# Substitutions in a minibinder against a Syntrophomonadaceae phosphoesterase

The target is a phosphoesterase from Syntrophomonadaceae, possibly a single domain of it.

Target sequence: MKIAVTGDTHGQVDKILKAIKKQQVDVIIFTGDYVRDARFLEEKLQLPVFSVAGNCDARGEEQQERQIELAQKKFFVTHGHRLYVKRGLQSLYYRAQEVEAQVAIFGHTHTPFCQEVEGIWLINPGSPTYPRGLNPKETYVIINVENNRIFPMVLSLN

Starting binder: SRLIDMFKYYASYLSESELQQAINQLAEVLAEGKLSPEQSLAEILEKMKLVAEIRKDIRRRRQ

Predicted complex (target, then binder):
Amino acid sequence: MKIAVTGDTHGQVDKILKAIKKQQVDVIIFTGDYVRDARFLEEKLQLPVFSVAGNCDARGEEQQERQIELAQKKFFVTHGHRLYVKRGLQSLYYRAQEVEAQVAIFGHTHTPFCQEVEGIWLINPGSPTYPRGLNPKETYVIINVENNRIFPMVLSLN
Amino acid sequence: SRLIDMFKYYASYLSESELQQAINQLAEVLAEGKLSPEQSLAEILEKMKLVAEIRKDIRRRRQ
Repeated sequence: MKIAVTGDTHGQVDKILKAIKKQQVDVIIFTGDYVRDARFLEEKLQLPVFSVAGNCDARGEEQQERQIELAQKKFFVTHGHRLYVKRGLQSLYYRAQEVEAQVAIFGHTHTPFCQEVEGIWLINPGSPTYPRGLNPKETYVIINVENNRIFPMVLSLN
Repeated sequence: SRLIDMFKYYASYLSESELQQAINQLAEVLAEGKLSPEQSLAEILEKMKLVAEIRKDIRRRRQ
């Protein structure tokens, strides 16, 4: 199974749409900001999109968190603002551990992160349009799940 | 230097696999050539810090 992960698109979707289309994925996970961008991707690609609300999304527009089973792996999905991911990943890690997820997907920072820590993958796709940090790169993530193993990869749009 | 001391400090909390992931990411950033070696290390140190802080907190809770 091949999963695309993106978010923090903030209304600019053309580049990420083209990039994901070329990857020929089975499903998309979207970390919020803006949920309407996730709906656009779903419409244009005709693929399942699992989204969560970001801090810039209207109240009630979408779920704040999701627990999703894909290829027999549990994914915890959040934008991350309610878990204070700009200050550290401890709350994210413990929340993922509490729900017994193998993968925790978050956003909000506009900076890619991809590490397996104590048996849990912590994955932030960054932003395909508004990257931040010392080395700002437009990014997204592809996760391959094969033979009961998880293979995430951060890809650059540039 | 101070950045190297920070690297050694955070590395001491990481597993072998986590440290290898950080080293691989540093090599990638250096190969891009967009940042100075010091800036490249600083970027990777931010990611290493996040992992190290999780592991420090786990150790504290288990005591």

All structures and outcomes here come from computation, and none has been measured in an experiment.

1. Tyrosine in place of Val51, in the binder's third helix, is predicted to weaken binding greatly. Valine rests against the target's Gln115 and Val117, whereas the tyrosine variant cannot be placed on the target with confidence. The large ring may not fit the space that valine fills. The starting binder remains the template, the design on which the next variant is built.

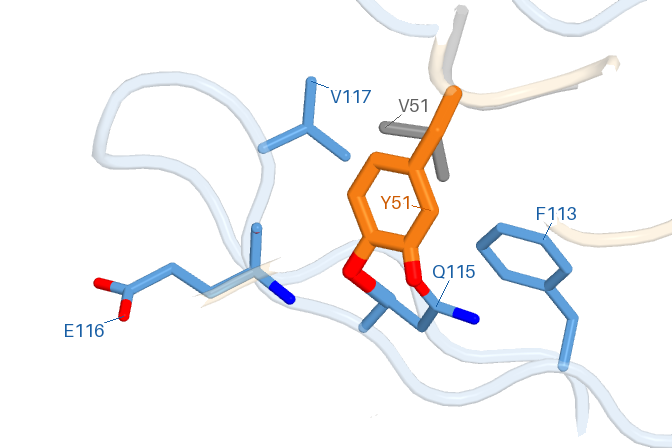
Tyrosine (new, orange) in place of Val51 (old, gray), with target residues Phe113, Gln115, Glu116 and Val117 in blue. Only one of the repeated predictions is pictured each time, with dashes for its possible hydrogen bonds; the text goes by what most predictions agree on, which may be fewer bonds.

2. With tyrosine in place of Glu43, earlier in the same helix, predicted affinity is higher. Glutamate only grazes the target's Leu134 and Asn135, while tyrosine lies against both, and its ring plausibly suits leucine better than a charged group does. Elsewhere, binder Glu18 gains hydrogen bonds to target Gln115 and the backbone of Glu118, despite nearing the latter's negative charge. This variant becomes the template.

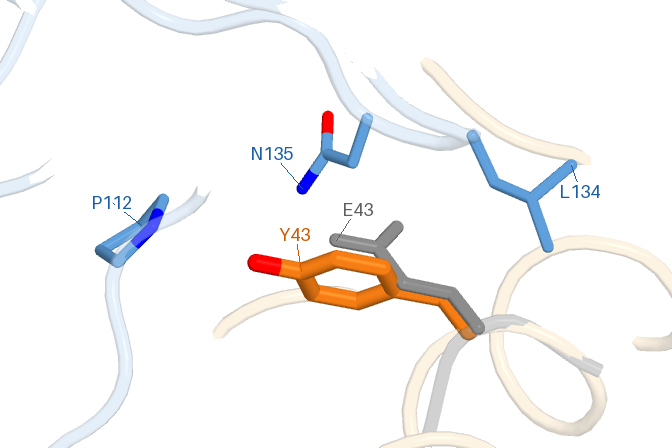
Tyrosine in place of Glu43, with target Pro112, Leu134 and Asn135.

3. Tyrosine in place of Leu50, midway along the third helix, is predicted to impair binding. The ring keeps leucine's contacts with target Leu89 and Phe113 and adds Gly88, but binder Glu46 loses its contact with target Leu134. The extra bulk may shift the helix, and Leu50 stays.

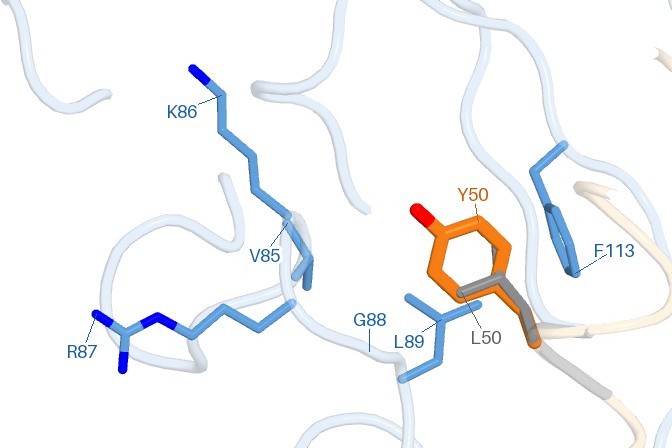
Tyrosine in place of Leu50, with target residues including Gly88, Leu89 and Phe113.

4. Serine in place of Glu32 in the second helix, together with glutamate in place of Leu35 in the following loop, is predicted to diminish binding sharply. The salt bridge to target Lys137 moves from position 32 to 35, and leucine's contact with target Asn135 disappears. Binder Glu46, Ile54 and Arg55 also lose packing against target Leu134, Gln90 and Glu118, respectively. Keeping a charge pair is apparently not enough, although the two effects cannot be separated. Both substitutions are dropped.

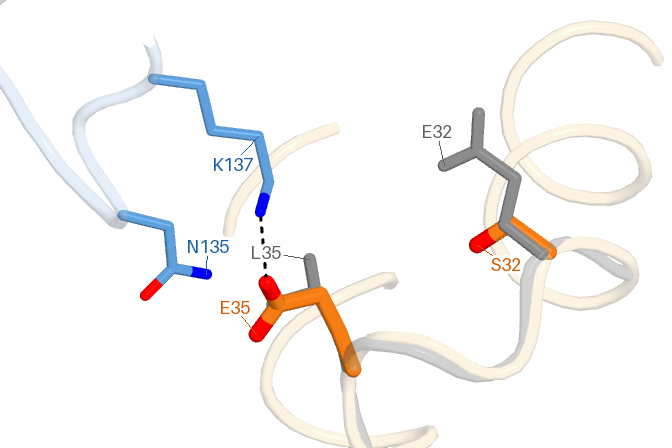
Serine in place of Glu32 and glutamate in place of Leu35, with target Asn135 and Lys137 and the old binder overlaid on the new pose.

5. Phenylalanine in place of Ile54, in the third helix, is predicted to be very harmful. Isoleucine nestles among the target's Leu89, Gln90, Tyr93 and Val117, and with phenylalanine no reliable complex emerges. Both side chains are hydrophobic, so size and shape are the likely problem. The template keeps Ile54.

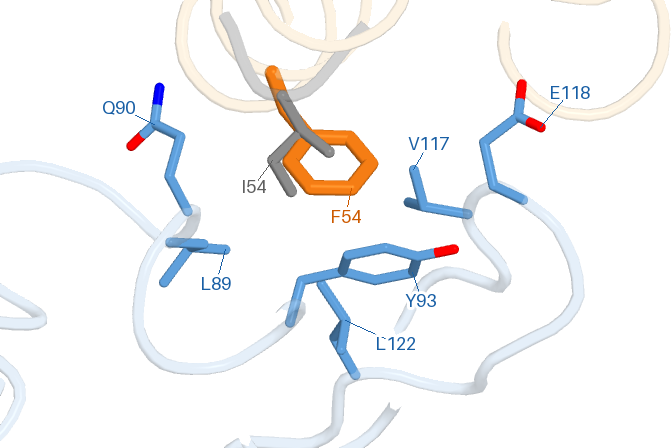
Phenylalanine in place of Ile54, with target residues including Leu89, Gln90, Tyr93 and Val117.

6. With arginine in place of Leu50 and leucine in place of Glu53, both in the third helix, predicted affinity is much lower. Arginine still meets target Leu89 and Phe113, and position 53 only brushes target Gln90 either way. Binder Gln21 gains a hydrogen bond to target Gln115, but binder Glu18 loses both of its own. A charge on a hydrophobic patch is a plausible cause, though it is not tested alone. Neither substitution is kept.

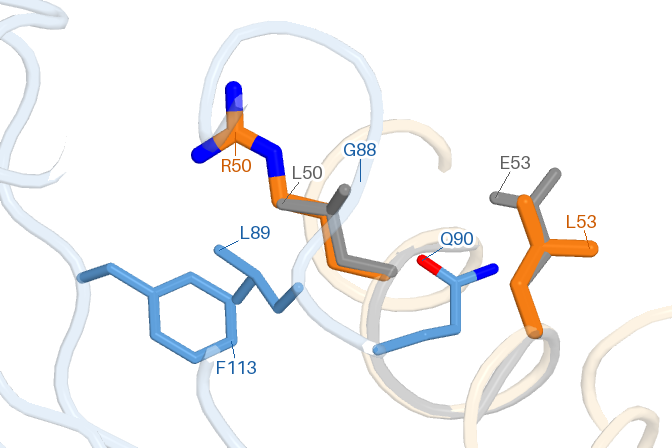
Arginine in place of Leu50 and leucine in place of Glu53, with target Gly88, Leu89, Gln90 and Phe113.

7. Asparagine in place of Arg55, in the third helix, is predicted to improve binding. Arginine lies against target Glu118 and forms a salt bridge with it, while asparagine scarcely reaches Val117 or Glu118. Binder Val51 also loses contact with target Gln115. These losses do not explain the gain, but the variant becomes the template.

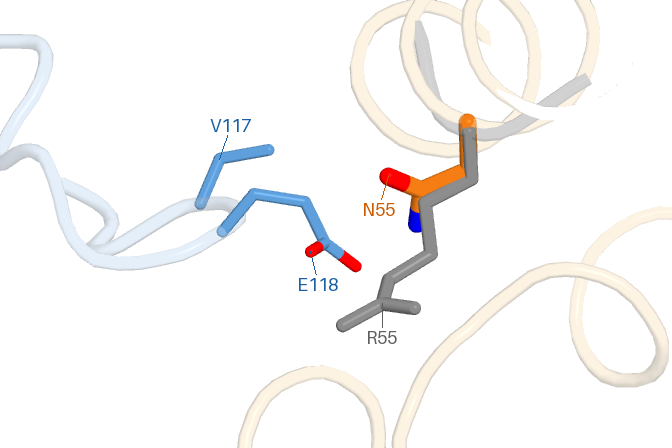
Asparagine in place of Arg55, with target Val117 and Glu118.

8. Serine in place of both Val29 in the second helix and Glu53 in the third is predicted to weaken binding. Position 29 loses a marginal contact with target Asn135, and position 53 stays at the edge of target Gln90. The contacts say little, but serine's low helix propensity may matter. The template is unchanged.

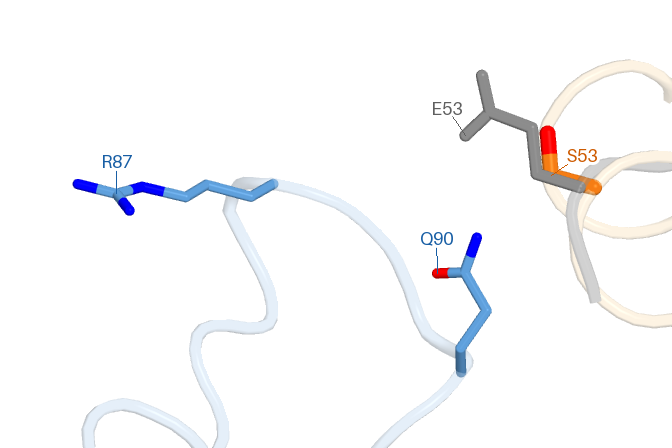
Serine in place of Glu53, with target Arg87 and Gln90.

9. Histidine in place of Lys47 and glutamate in place of Arg60, both in the third helix, are together predicted to be harmful. Like lysine, histidine lies against target Phe113 and hydrogen-bonds to the backbone of Pro112. Position 60 has no lasting contact in either form. The contacts leave the decline unexplained, and the pair is discarded.

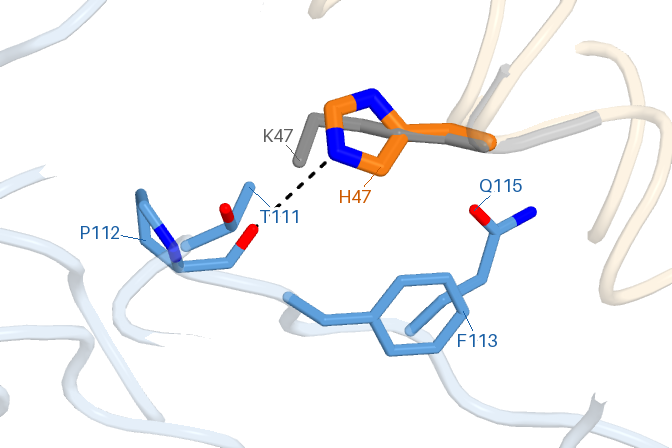
Histidine in place of Lys47, with target Thr111, Pro112, Phe113 and Gln115.

10. Glutamine in place of Lys47 is predicted to be harmless, with no clear gain. It preserves the packing against target Phe113 but gives up the hydrogen bond to Pro112, which suggests that this bond is dispensable. The template retains lysine.

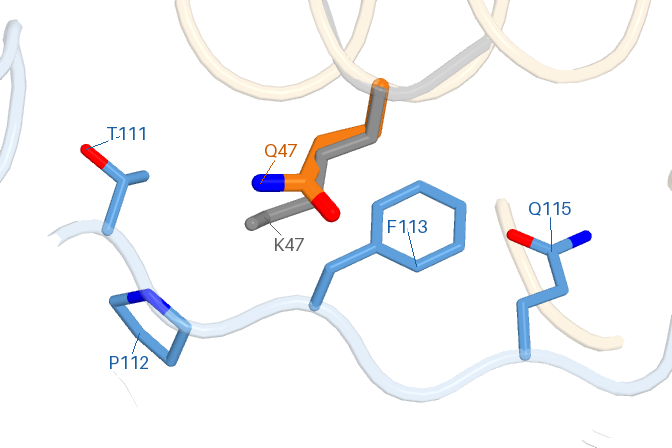
Glutamine in place of Lys47, with target Thr111, Pro112, Phe113 and Gln115.

11. Asparagine in place of Gln39, near the start of the third helix, leaves predicted affinity about the same. Neither amide engages the target consistently, so shortening the side chain probably alters little. Gln39 stays.

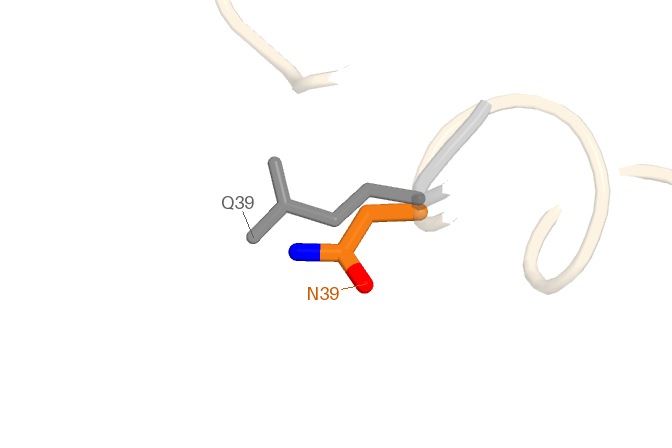
Asparagine in place of Gln39, with no target residue near enough to draw.

12. Alanine in place of Glu46, in the third helix, is predicted to impair binding severely. Glutamate leans on target Leu134, and the alanine variant has no dependable placement on the target. Alanine may be too short to support this edge of the interface, though one contact hardly explains so large an effect. Glu46 is retained.

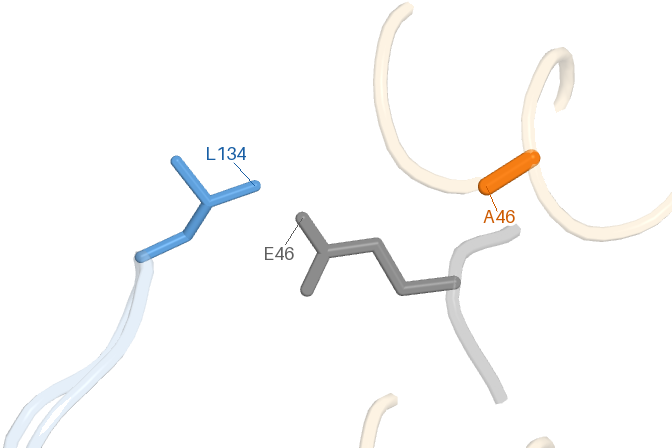
Alanine in place of Glu46, with target Leu134 and the variant overlaid on the earlier design's pose.

13. Asparagine in place of Ala22 in the second helix, with serine in place of Lys34 in the loop, is predicted to strengthen binding. Neither old residue has a steady partner on the target. Now Asn22 hydrogen-bonds to target Gln115, and Ser34 to target Lys137. Either bond could help, as could removing a positive charge near Lys137, so neither substitution can be credited alone. Both enter the template.

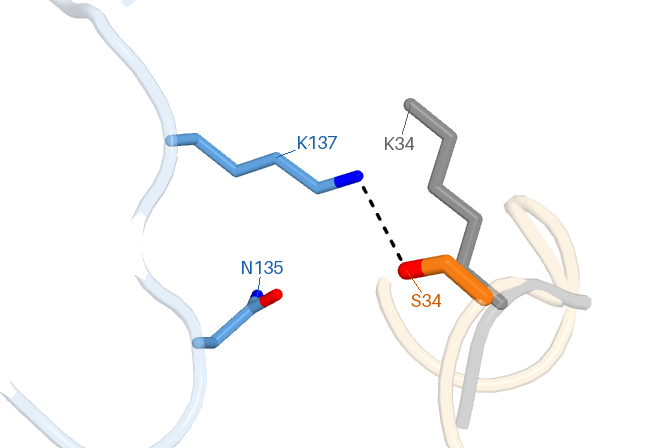
Serine in place of Lys34, with target Asn135 and Lys137.

14. With arginine in place of Asn55 and glycine in place of Asp57, both in the third helix, predicted affinity is lower. The salt bridge to target Glu118 returns, but glycine loses aspartate's packing against target Gln90 and Tyr94 and its hydrogen bond to Tyr94. Binder Ile58 also loses contact with that tyrosine. Arginine has already fared worse than asparagine here, and glycine may loosen the helix, so both could contribute. Neither is carried forward.

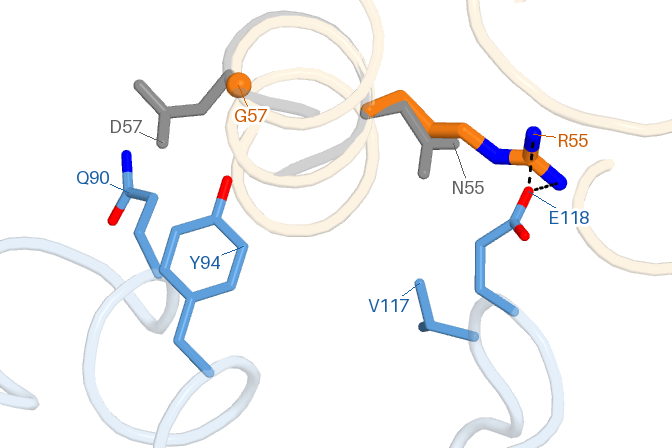
Arginine in place of Asn55 and glycine in place of Asp57, with target Gln90, Tyr94, Val117 and Glu118.

15. Phenylalanine in place of Arg62, at the end of the third helix, is predicted to leave binding essentially unchanged. Arginine only skims target Glu118, and the ring finds no stable partner, so this position seems peripheral. The template keeps Arg62.

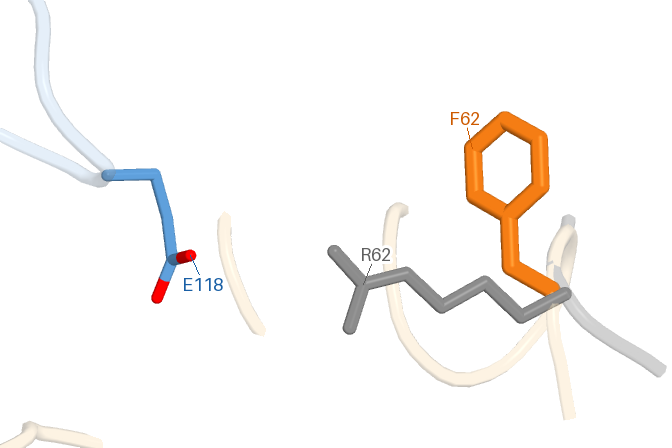
Phenylalanine in place of Arg62, with target Glu118.

16. Histidine in place of Asn55 is predicted to be neutral. Histidine settles against target Glu118, which asparagine hardly reaches, but binder Ile58 loses its contact with the same residue. The two changes may cancel, and Asn55 stays.

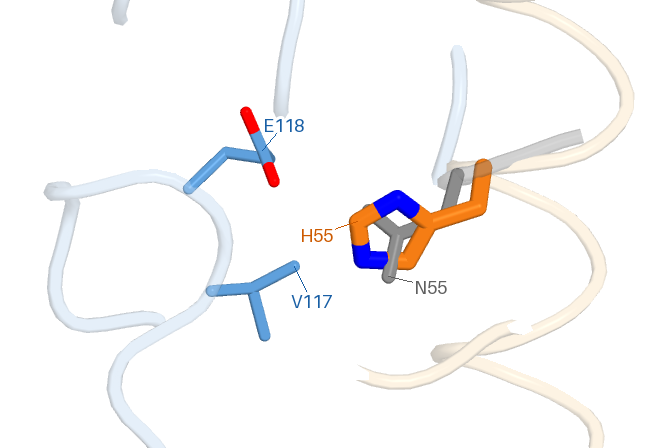
Histidine in place of Asn55, with target Val117 and Glu118.

The best design overall is variant 13, whose predicted affinity is much higher than the starting binder's and whose interface is modelled with confidence. It carries asparagine in place of Ala22, serine in place of Lys34, tyrosine in place of Glu43 and asparagine in place of Arg55.

Final binder: SRLIDMFKYYASYLSESELQQNINQLAEVLAEGSLSPEQSLAYILEKMKLVAEINKDIRRRRQ

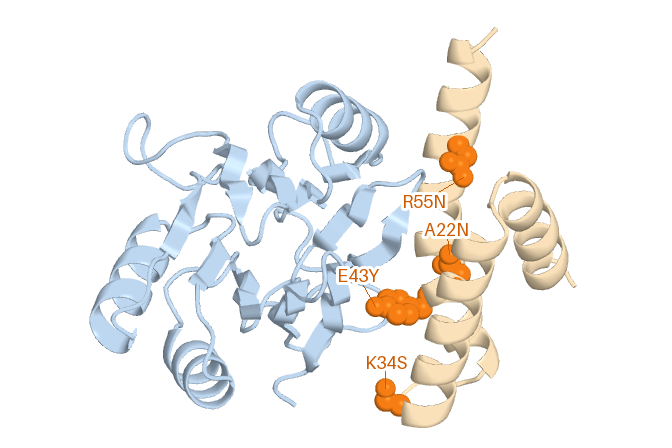
The final complex, with the target in pale blue, the binder in pale orange and the side chains that differ from the start as orange spheres.

Against this target, the predictions favor a helix with a closely fitted aliphatic face. Binder Leu50, Val51 and Ile54 cover the patch formed by target Leu89, Tyr93, Phe113 and Val117. At one end of that face, binder Asp57, Ile58 and Arg61 gather around target Tyr94, with aspartate supplying a hydrogen bond. At the other, near target Leu134, tyrosine is preferred to glutamate at position 43, and glutamate to alanine at 46.

Around this core, the predictions favor polar side chains: Asn22 and Ser34, tested only as a pair, facing target Gln115 and Lys137, with binder Glu32 keeping its salt bridge to that lysine. Position 47 accepts lysine or glutamine, and position 55 asparagine or histidine.

The predictions argue most directly against aromatic rings at positions 50, 51 and 54, alanine at 46 and arginine at 55, despite its salt bridge. Paired substitutions also cast doubt on a charge at 50, glycine or serine at the helical sites tried, and moving the acidic side chain from 32 to 35.